Side-chain changes in a minibinder for ribosomal protein L17

The target, 50S ribosomal protein L17 from Spirochaetota: MRHRVTVKKFNKTSAHKKAMFNNMITSLFKYEKIETTKEKGRALKQLADKLIYRAKVDNVHNRRLVSKYVKDKAILAKLFKDIAPKYANKNGGFVRKILSYKRFGDGADMCIVMLCDSDSSSANKTEAK

The starting binder, 91 residues long: DPEPRVYDIHIYEIKEGGRIKYYIVIIIFTGENGRPLPYLRVNVFVWDDEKKEPLAQFSYRGVPYEDAERVRKEAYEEALKVLEEIKKAQQ

The two are predicted to dock like this:
């Protein structure tokens, strides 16, 4: 009688969703503004707010917690050293979701997710002068 | 949906009384499905951040890459004009 080990099948969709989210959160911290779908944007804002809050205190524990989502070491360092210190005087609301529009072609509901202190500030209305 | 998109996002804050009341958002697409576009596509949005609703949108197509900065500035000026007209019509 051959011994057969039955491997319990875990939900692969959950692992794929986490990887997609890790890529999106990394892009948000890298570019500080991204275009995404409305539903992904809502979830992304929630996660990014939590990660920025954690990153306000730079220690080994918090770096390990955040590294579960932000795998890129350079972007992890950016979050702790550059992004999070900008919010020292805030306890939440670090990430904003704006716009609601339909994408051409498939009509997907889209939004922009951005860091509140992030913008192309060189592109404010003073640029046209 | 292919991801990531090859695009650049320019956000302009319009403040009244020290508060952001509107955004002008200009998205310049340089690629699609991981490939460069032969010509840029520029999408422009005017967003009422108080009411959380779009006020206007328009686009520029067939934009040569060397014209990106000129078209972005033109798009911003047109968006300001459109915003001003909407504000006057609401008075």
């Amino acid at each position: 009688m051959r011994h057969r080990v039955t491997v319990k099948k875990f939900n692969k969709t959950s692992a794929h969703k986490k990887a997609m989210f890790n890529n999106m959160i990394t892009s948000l911290f890298k570019y500080e503004k991204i275009e995404t779908t409305k539903e992904k944007g809502r979830a992304l804002k929630q996660l990014a707010d939590k990660l920025i809050y954690r990153a306000k205190v730079d220690n080994v524990h918090n770096r390990r917690l955040v590294s579960k989502y932000v795998k890129d070491k350079a972007i992890l360092a950016k979050l702790f050293k550059d992004i999070a210190p900008k919010y020292a005087n805030k306890n939440g609301g670090f990430v904003r979701k704006i716009l609601s529009y339909k994408r051409f072609g498939d009509g997907a509901d889209m939004c922009i997710v951005m860091l509140c202190d992030s913008d192309s500030s060189s592109a404010n209305k003073t640029e046209a002068k | 949906d292919p991801e990531p998109r090859v695009y650049d996002i320019h956000i302009y804050e319009i403040k009244e009384g020290g508060r952001i009341k509107y955004y002008i958002v200009i998205i310049i697409f340089t690629g699609e499905n991981g490939r460069p576009l032969p010509y840029l596509r520029v999408n422009v949005f005017v967003w009422d951040d108080e009411k959380k609703e779009p006020l206007a949108q328009f686009s520029y197509r067939g934009v040569p890459y060397e014209d990106a900065e000129r078209v972005r500035k033109e798009a911003y000026e047109e968006a300001l004009k459109v915003l001003e007209e909407i504000k006057k019509a609401q008075q």

The site centres on target strand residues K33, I34, E35, R96, I98, Y101, I112 and M114, with loop residues L99 and S100. The binder faces it mainly with three strands, carrying Y7, I9 and I11, then Y23 and V25, then F45 and W47. All structures and outcomes here are predictions, with no measurements behind them. Each mutant is made from the incumbent, the best binder so far, and compared with it.

1. Are F to E at position 45 and R to L at position 61 expected to increase affinity? No; a large decrease is expected. The binder's F45 lay against target L99 and Y101, while its R61 only grazed target F104. The mutant cannot be placed reliably, but a charge against that nonpolar patch is a plausible cause.

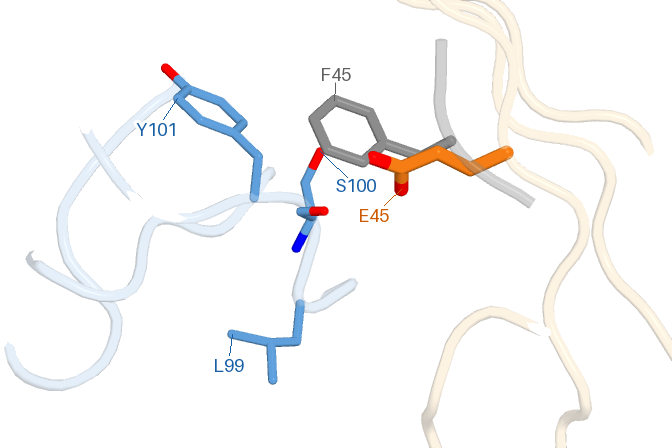
F to E at binder position 45 near target L99, S100 and Y101, with the old side chain gray, the new one orange and target residues blue. Here and below, any dashes link polar atoms that lie close in one sampled model; a bond that most other predictions lack is treated as absent in the text.

2. If F to R at position 29 were the only difference, would binding remain the same? No, it is predicted to increase. On the binder's second strand, F29 hardly reached target E35, whereas arginine forms a salt bridge with it in a shifted pose. Pairing the charges probably explains the gain, and this mutant becomes the incumbent.

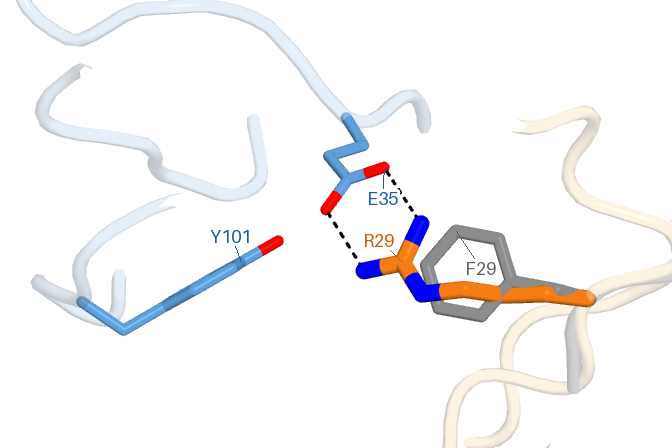
F to R at binder position 29, with target E35 and Y101.

3. Where do Y to Q at position 23 and R to H at position 29 put the binder: stronger, weaker or unchanged? Weaker, by prediction. Binder Y23 hydrogen-bonded to target R96 and rested on I98; glutamine only skims them. Histidine, usually neutral, reduces the salt bridge with target E35 to a hydrogen bond, and the pose moves. Either loss could matter, and neither change is kept.

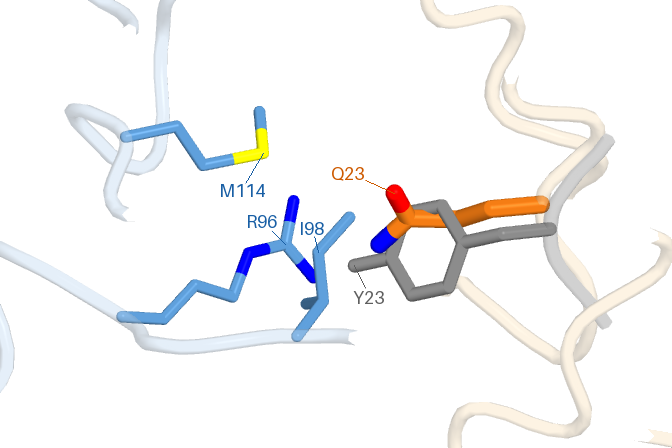
Y to Q at binder position 23, with target R96, I98 and M114.

4. Do I to E at position 11 and V to L at position 25 give better affinity than the incumbent has? No, far poorer predicted affinity, with no dependable pose. Binder I11 sat against target K33, I98 and M114, and binder V25 against target L99. Glutamate may be costly to bury, or the larger leucine may crowd its neighbour.

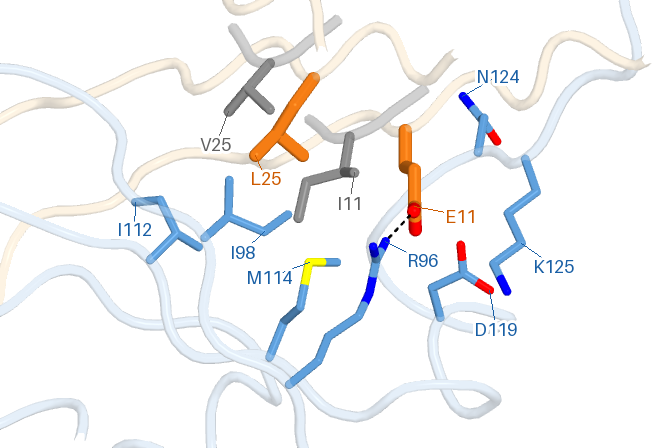
I to E at binder position 11 and V to L at 25, with target R96, I98, I112 and M114.

5. Does the mutant with V to D at position 6 and I to V at position 11 lose or gain affinity? It gains predicted affinity and becomes the incumbent. In the binder, D6 gives up a marginal contact with target E35, and V11 keeps target K33 and M114 but leaves I98. Binder R5, Y7 and I9 add contacts with target K33, E35 and I112 respectively, so perhaps the first strand settles better.

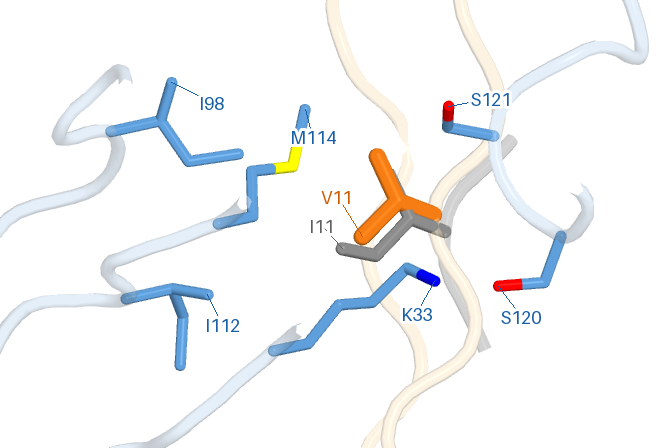
I to V at binder position 11, with target K33, I98, I112 and M114.

6. Is V to I at position 11 expected to increase affinity? No; a decrease is expected, so valine stays. This reversal leaves binder D6 in place and therefore isolates a preference for valine. Both side chains meet target K33 and M114, so the contacts do not explain it; isoleucine's extra carbon may simply fit less well.

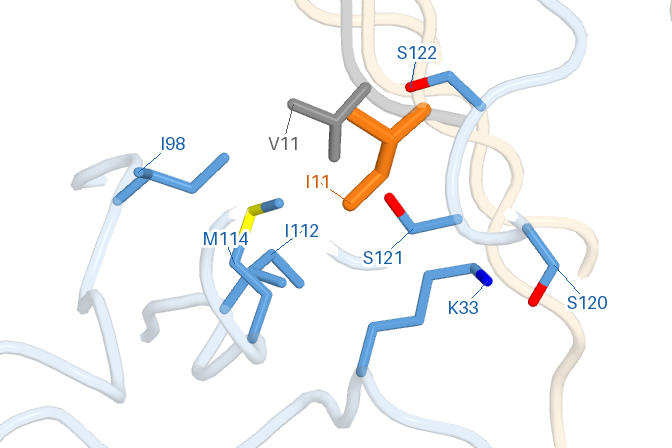
V to I at binder position 11, with target K33, I98, I112 and M114.

7. If Y to R at position 23 and F to Y at position 45 were the only differences, would binding remain the same? No, it is predicted to decrease. Binder Y45 still lies on target L99 and Y101, but binder R23 replaces a hydrogen bond to target R96 with a nearby like charge, and the pose shifts. Repulsion is a likely cause, though the added hydroxyl may contribute.

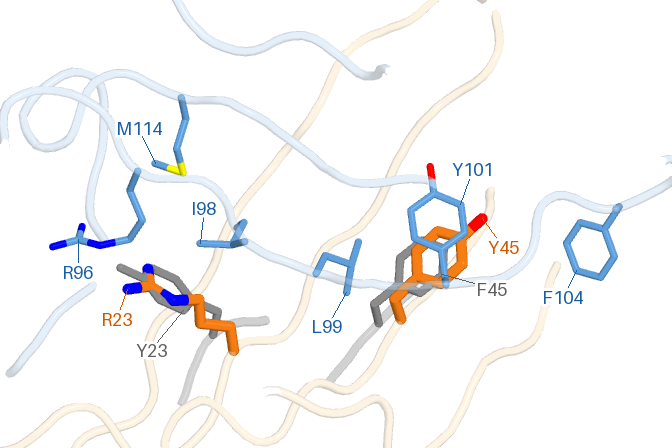
Y to R at binder position 23 and F to Y at 45, with target R96, I98, L99 and Y101.

8. Which bin suits P to I at position 54 with E to D at position 77: stronger, weaker or no change? A stronger binder is predicted, and both changes carry forward. On the binder's fourth strand, proline only brushed target S100; isoleucine covers L99 and Y101. On the binder's helix, D77 forms a salt bridge to target K129, where glutamate had no lasting partner. Either addition could be responsible.

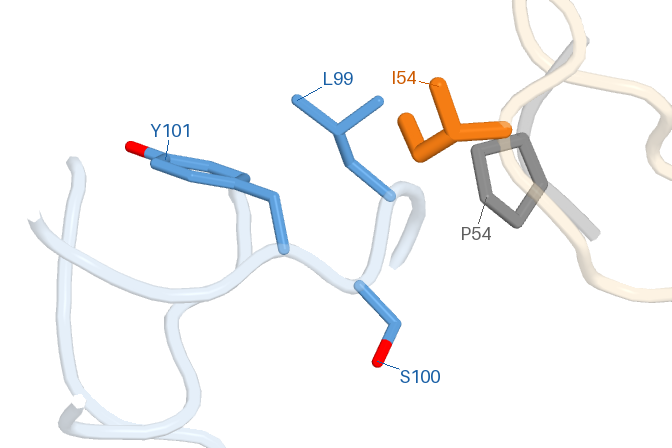
P to I at binder position 54, with target L99, S100 and Y101.

9. Do H to F at position 10 and Y to L at position 76 give better affinity? No, about equal predicted affinity, so the incumbent stays. Binder H10 grazed target S120, and binder Y76 leaned on target E127 and hydrogen-bonded to its backbone. Neither replacement holds a contact, which suggests those interactions contribute little.

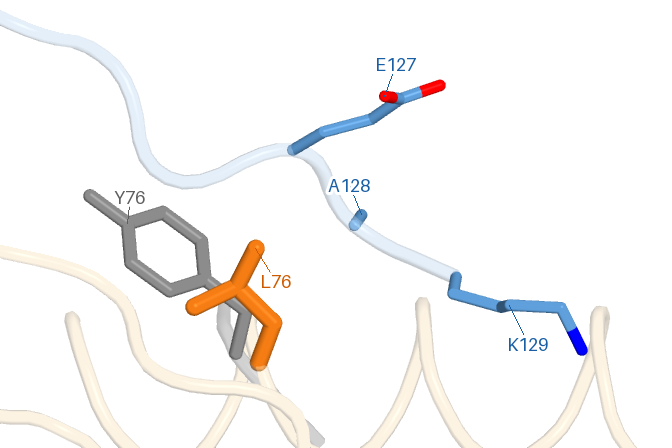
Y to L at binder position 76, with target E127, A128 and K129.

10. Does V to I at position 42 lose or gain affinity for the binder? Neither gain nor loss is predicted, and valine is retained. This third-strand position has no persistent target contact with either residue, so the extra carbon presumably has nothing to offer the interface.

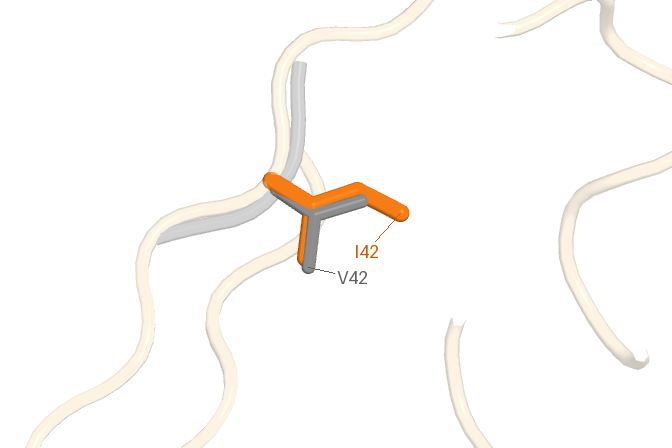
V to I at binder position 42, with no target residue near enough to draw.

11. Are I to W at position 9 and I to V at position 27 expected to increase affinity? No; a large decrease is expected, and no reliable pose emerges. Binder I9 nestled against target K33, I34 and I112, while binder I27 lightly touched target E35, Y101 and I112. Tryptophan is probably too bulky for that space, although the two changes are not separated.

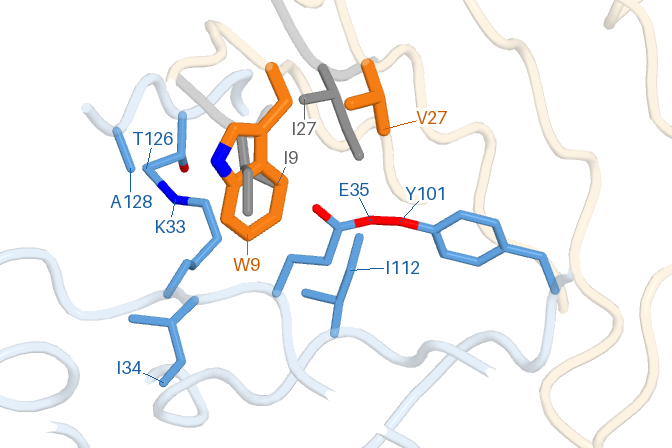
I to W at binder position 9 and I to V at 27, with target K33, I34, E35, Y101 and I112.

12. If Y to D at position 23 and V to K at position 82 were the only differences, would binding remain the same? No, it is predicted to increase, making this the incumbent. Binder D23 turns the hydrogen bond with target R96 into a salt bridge and still touches I98 as the pose adjusts. Position 82, on the binder's helix, has no stable target contact either way. Aspartate is thus the likelier contributor, consistent with the poorer mutants carrying glutamine or arginine there.

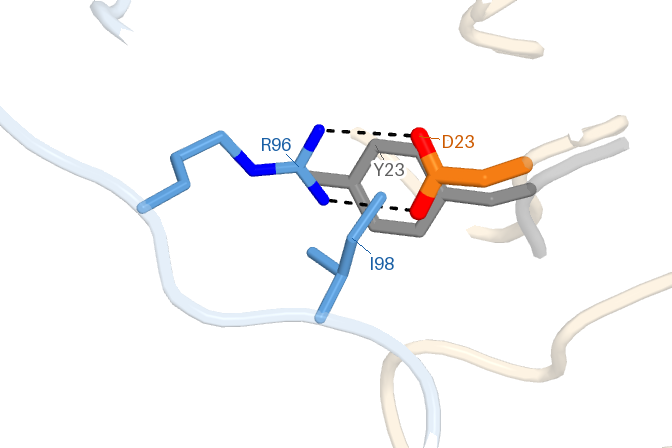
Y to D at binder position 23, with target R96 and I98.

13. How would you sort E to I at position 13 with I to Q at position 20: stronger, weaker or no change? No change is predicted, and neither is kept. The binder loses E13's salt bridge and most of I20's contact with target R96. In the altered pose, binder I13 meets target D119 and binder Y12 meets target S120 and S121, which may compensate.

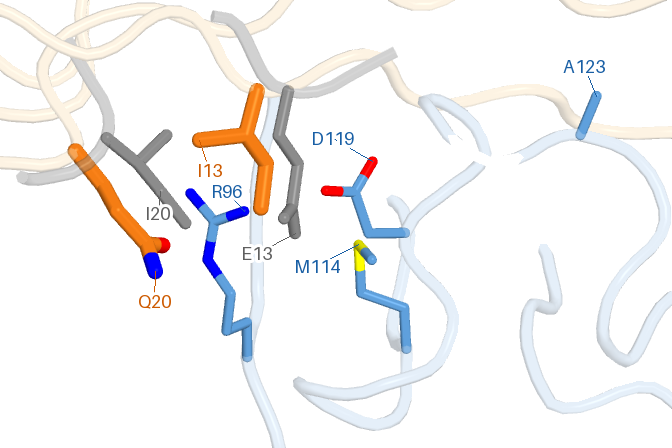
E to I at binder position 13 and I to Q at 20, with target R96, M114, D119 and A123.

14. Do E to D at position 3 and I to T at position 54 give better affinity? No, computed affinity is about equal, and the incumbent stands. Binder position 3 loses only a faint contact with target Y31. Binder T54 trades nonpolar contact with target L99 and Y101 for a hydrogen bond to the S100 backbone. The pose shifts, and the exchange appears roughly even.

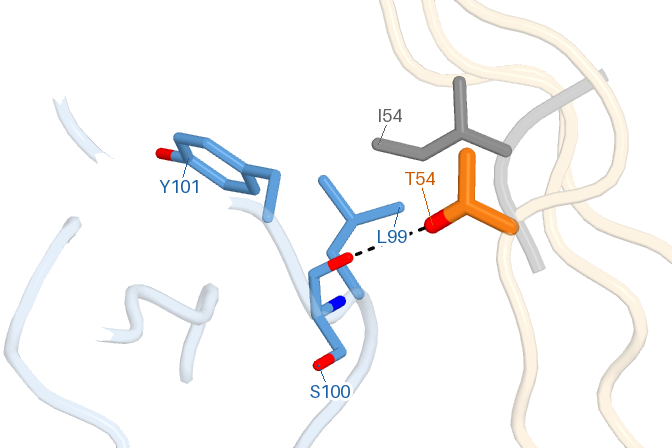
I to T at binder position 54, with target L99, S100 and Y101.

15. Can you tell whether E to S at position 3 with R to E at position 61 loses or gains affinity? Neither is predicted, so both changes are dropped. These binder loop positions offer only E3's glancing contact with target Y31, which serine loses. Although the pose moves, such marginal involvement may be why even a charge reversal is tolerated.

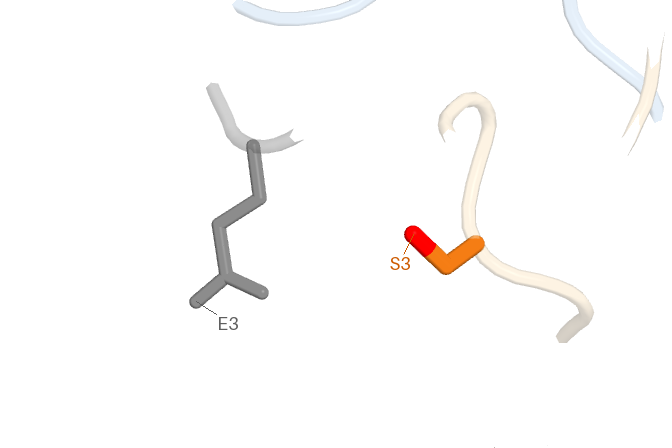
E to S at binder position 3, with the old binder laid onto the new pose and no target residue near enough to draw.

16. Are I to Q at position 9 and F to L at position 45 expected to increase affinity? No; a large decrease is expected, and the mutant's placement is uncertain. Polar glutamine may poorly replace binder I9 against target K33, I34 and I112. Leucine lacks the ring that binder F45 laid against target L99 and Y101. Either change, or both, could account for the loss.

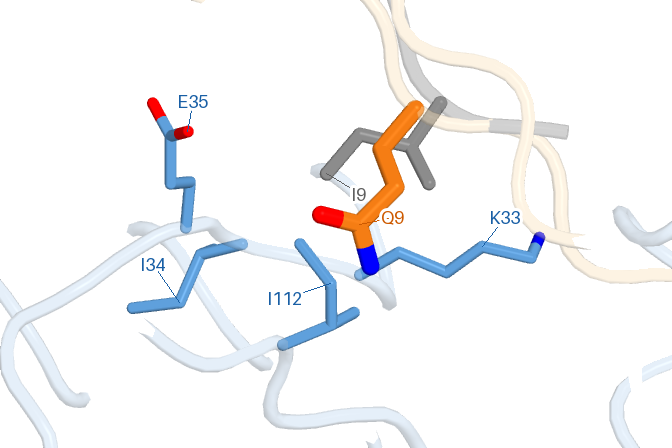
I to Q at binder position 9, laid onto the earlier design's pose, with target K33, I34, E35 and I112.

17. If Y to T at position 7 and V to I at position 11 were the only differences, would binding remain the same? No, it is predicted to decrease. Binder Y7 lay along target E35 and hydrogen-bonded to its backbone; the shorter threonine scarcely reaches it. Binder I11 keeps valine's partners, but isoleucine is already unfavorable alone in mutant 6, so threonine's share is unknown.

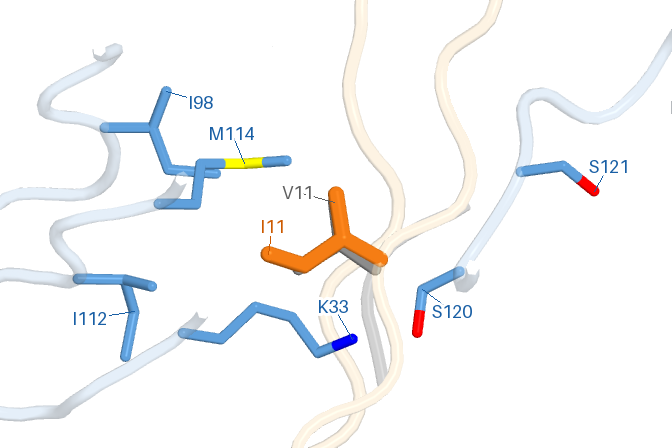
V to I at binder position 11, with target K33, I98, I112 and M114.

18. Do E to G at position 3 and R to M at position 29 give better affinity? No, far poorer predicted affinity. Uncharged methionine loses the salt bridge to target E35, and the shifted pose puts binder R5 beside the like-charged target R103. Glycine forfeits only a light touch on target Y31, as tolerated changes at position 3 also do, so the lost bridge is the likelier cause.

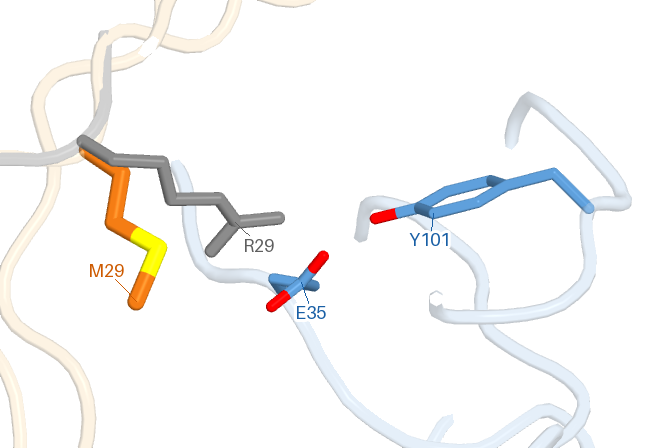
R to M at binder position 29, with target E35 and Y101.

The best design overall is mutant 12, which is predicted to bind far better than the start and has a confidently modelled interface. It differs from the start by carrying D6, V11, D23, R29, I54, D77 and K82.

Its sequence: DPEPRDYDIHVYEIKEGGRIKYDIVIIIRTGENGRPLPYLRVNVFVWDDEKKEILAQFSYRGVPYEDAERVRKEAYDEALKKLEEIKKAQQ

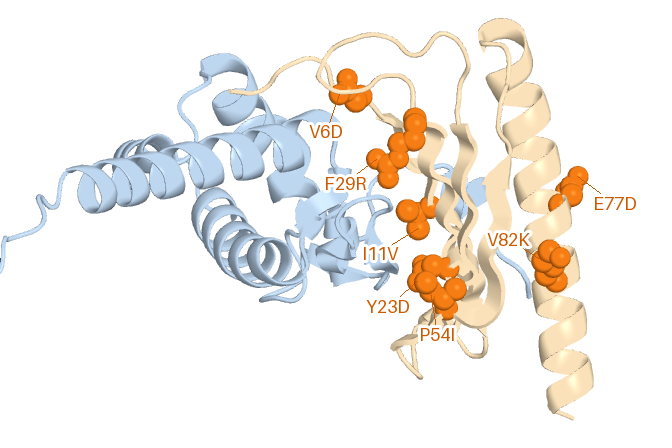
The whole final complex, with the target pale blue, the binder pale orange and side chains that differ from the start as orange spheres.

The predictions favor a nonpolar strand surface flanked by complementary charges. Arginine at binder position 29, paired with target E35, and valine at position 11, against target K33, I98 and M114, each have support from a single change. Evidence from paired changes favors aspartate at binder position 23 opposite target R96, isoleucine at 9 against target I34 and I112, and phenylalanine at 45 against target L99 and Y101. Binder Y7 and V25 also seem worth keeping, while position 54 appears to accept isoleucine or a hydrogen-bonding threonine.

The same predictions argue against losing the binder's positive charge at 29 or enlarging its valine at 11. Less directly, they disfavor a positive charge at 23, acids at 11 or 45, and bulky or polar residues at 9. Changes at binder positions 3, 42 and 61, which hardly engage the target, show no sign of a predicted gain.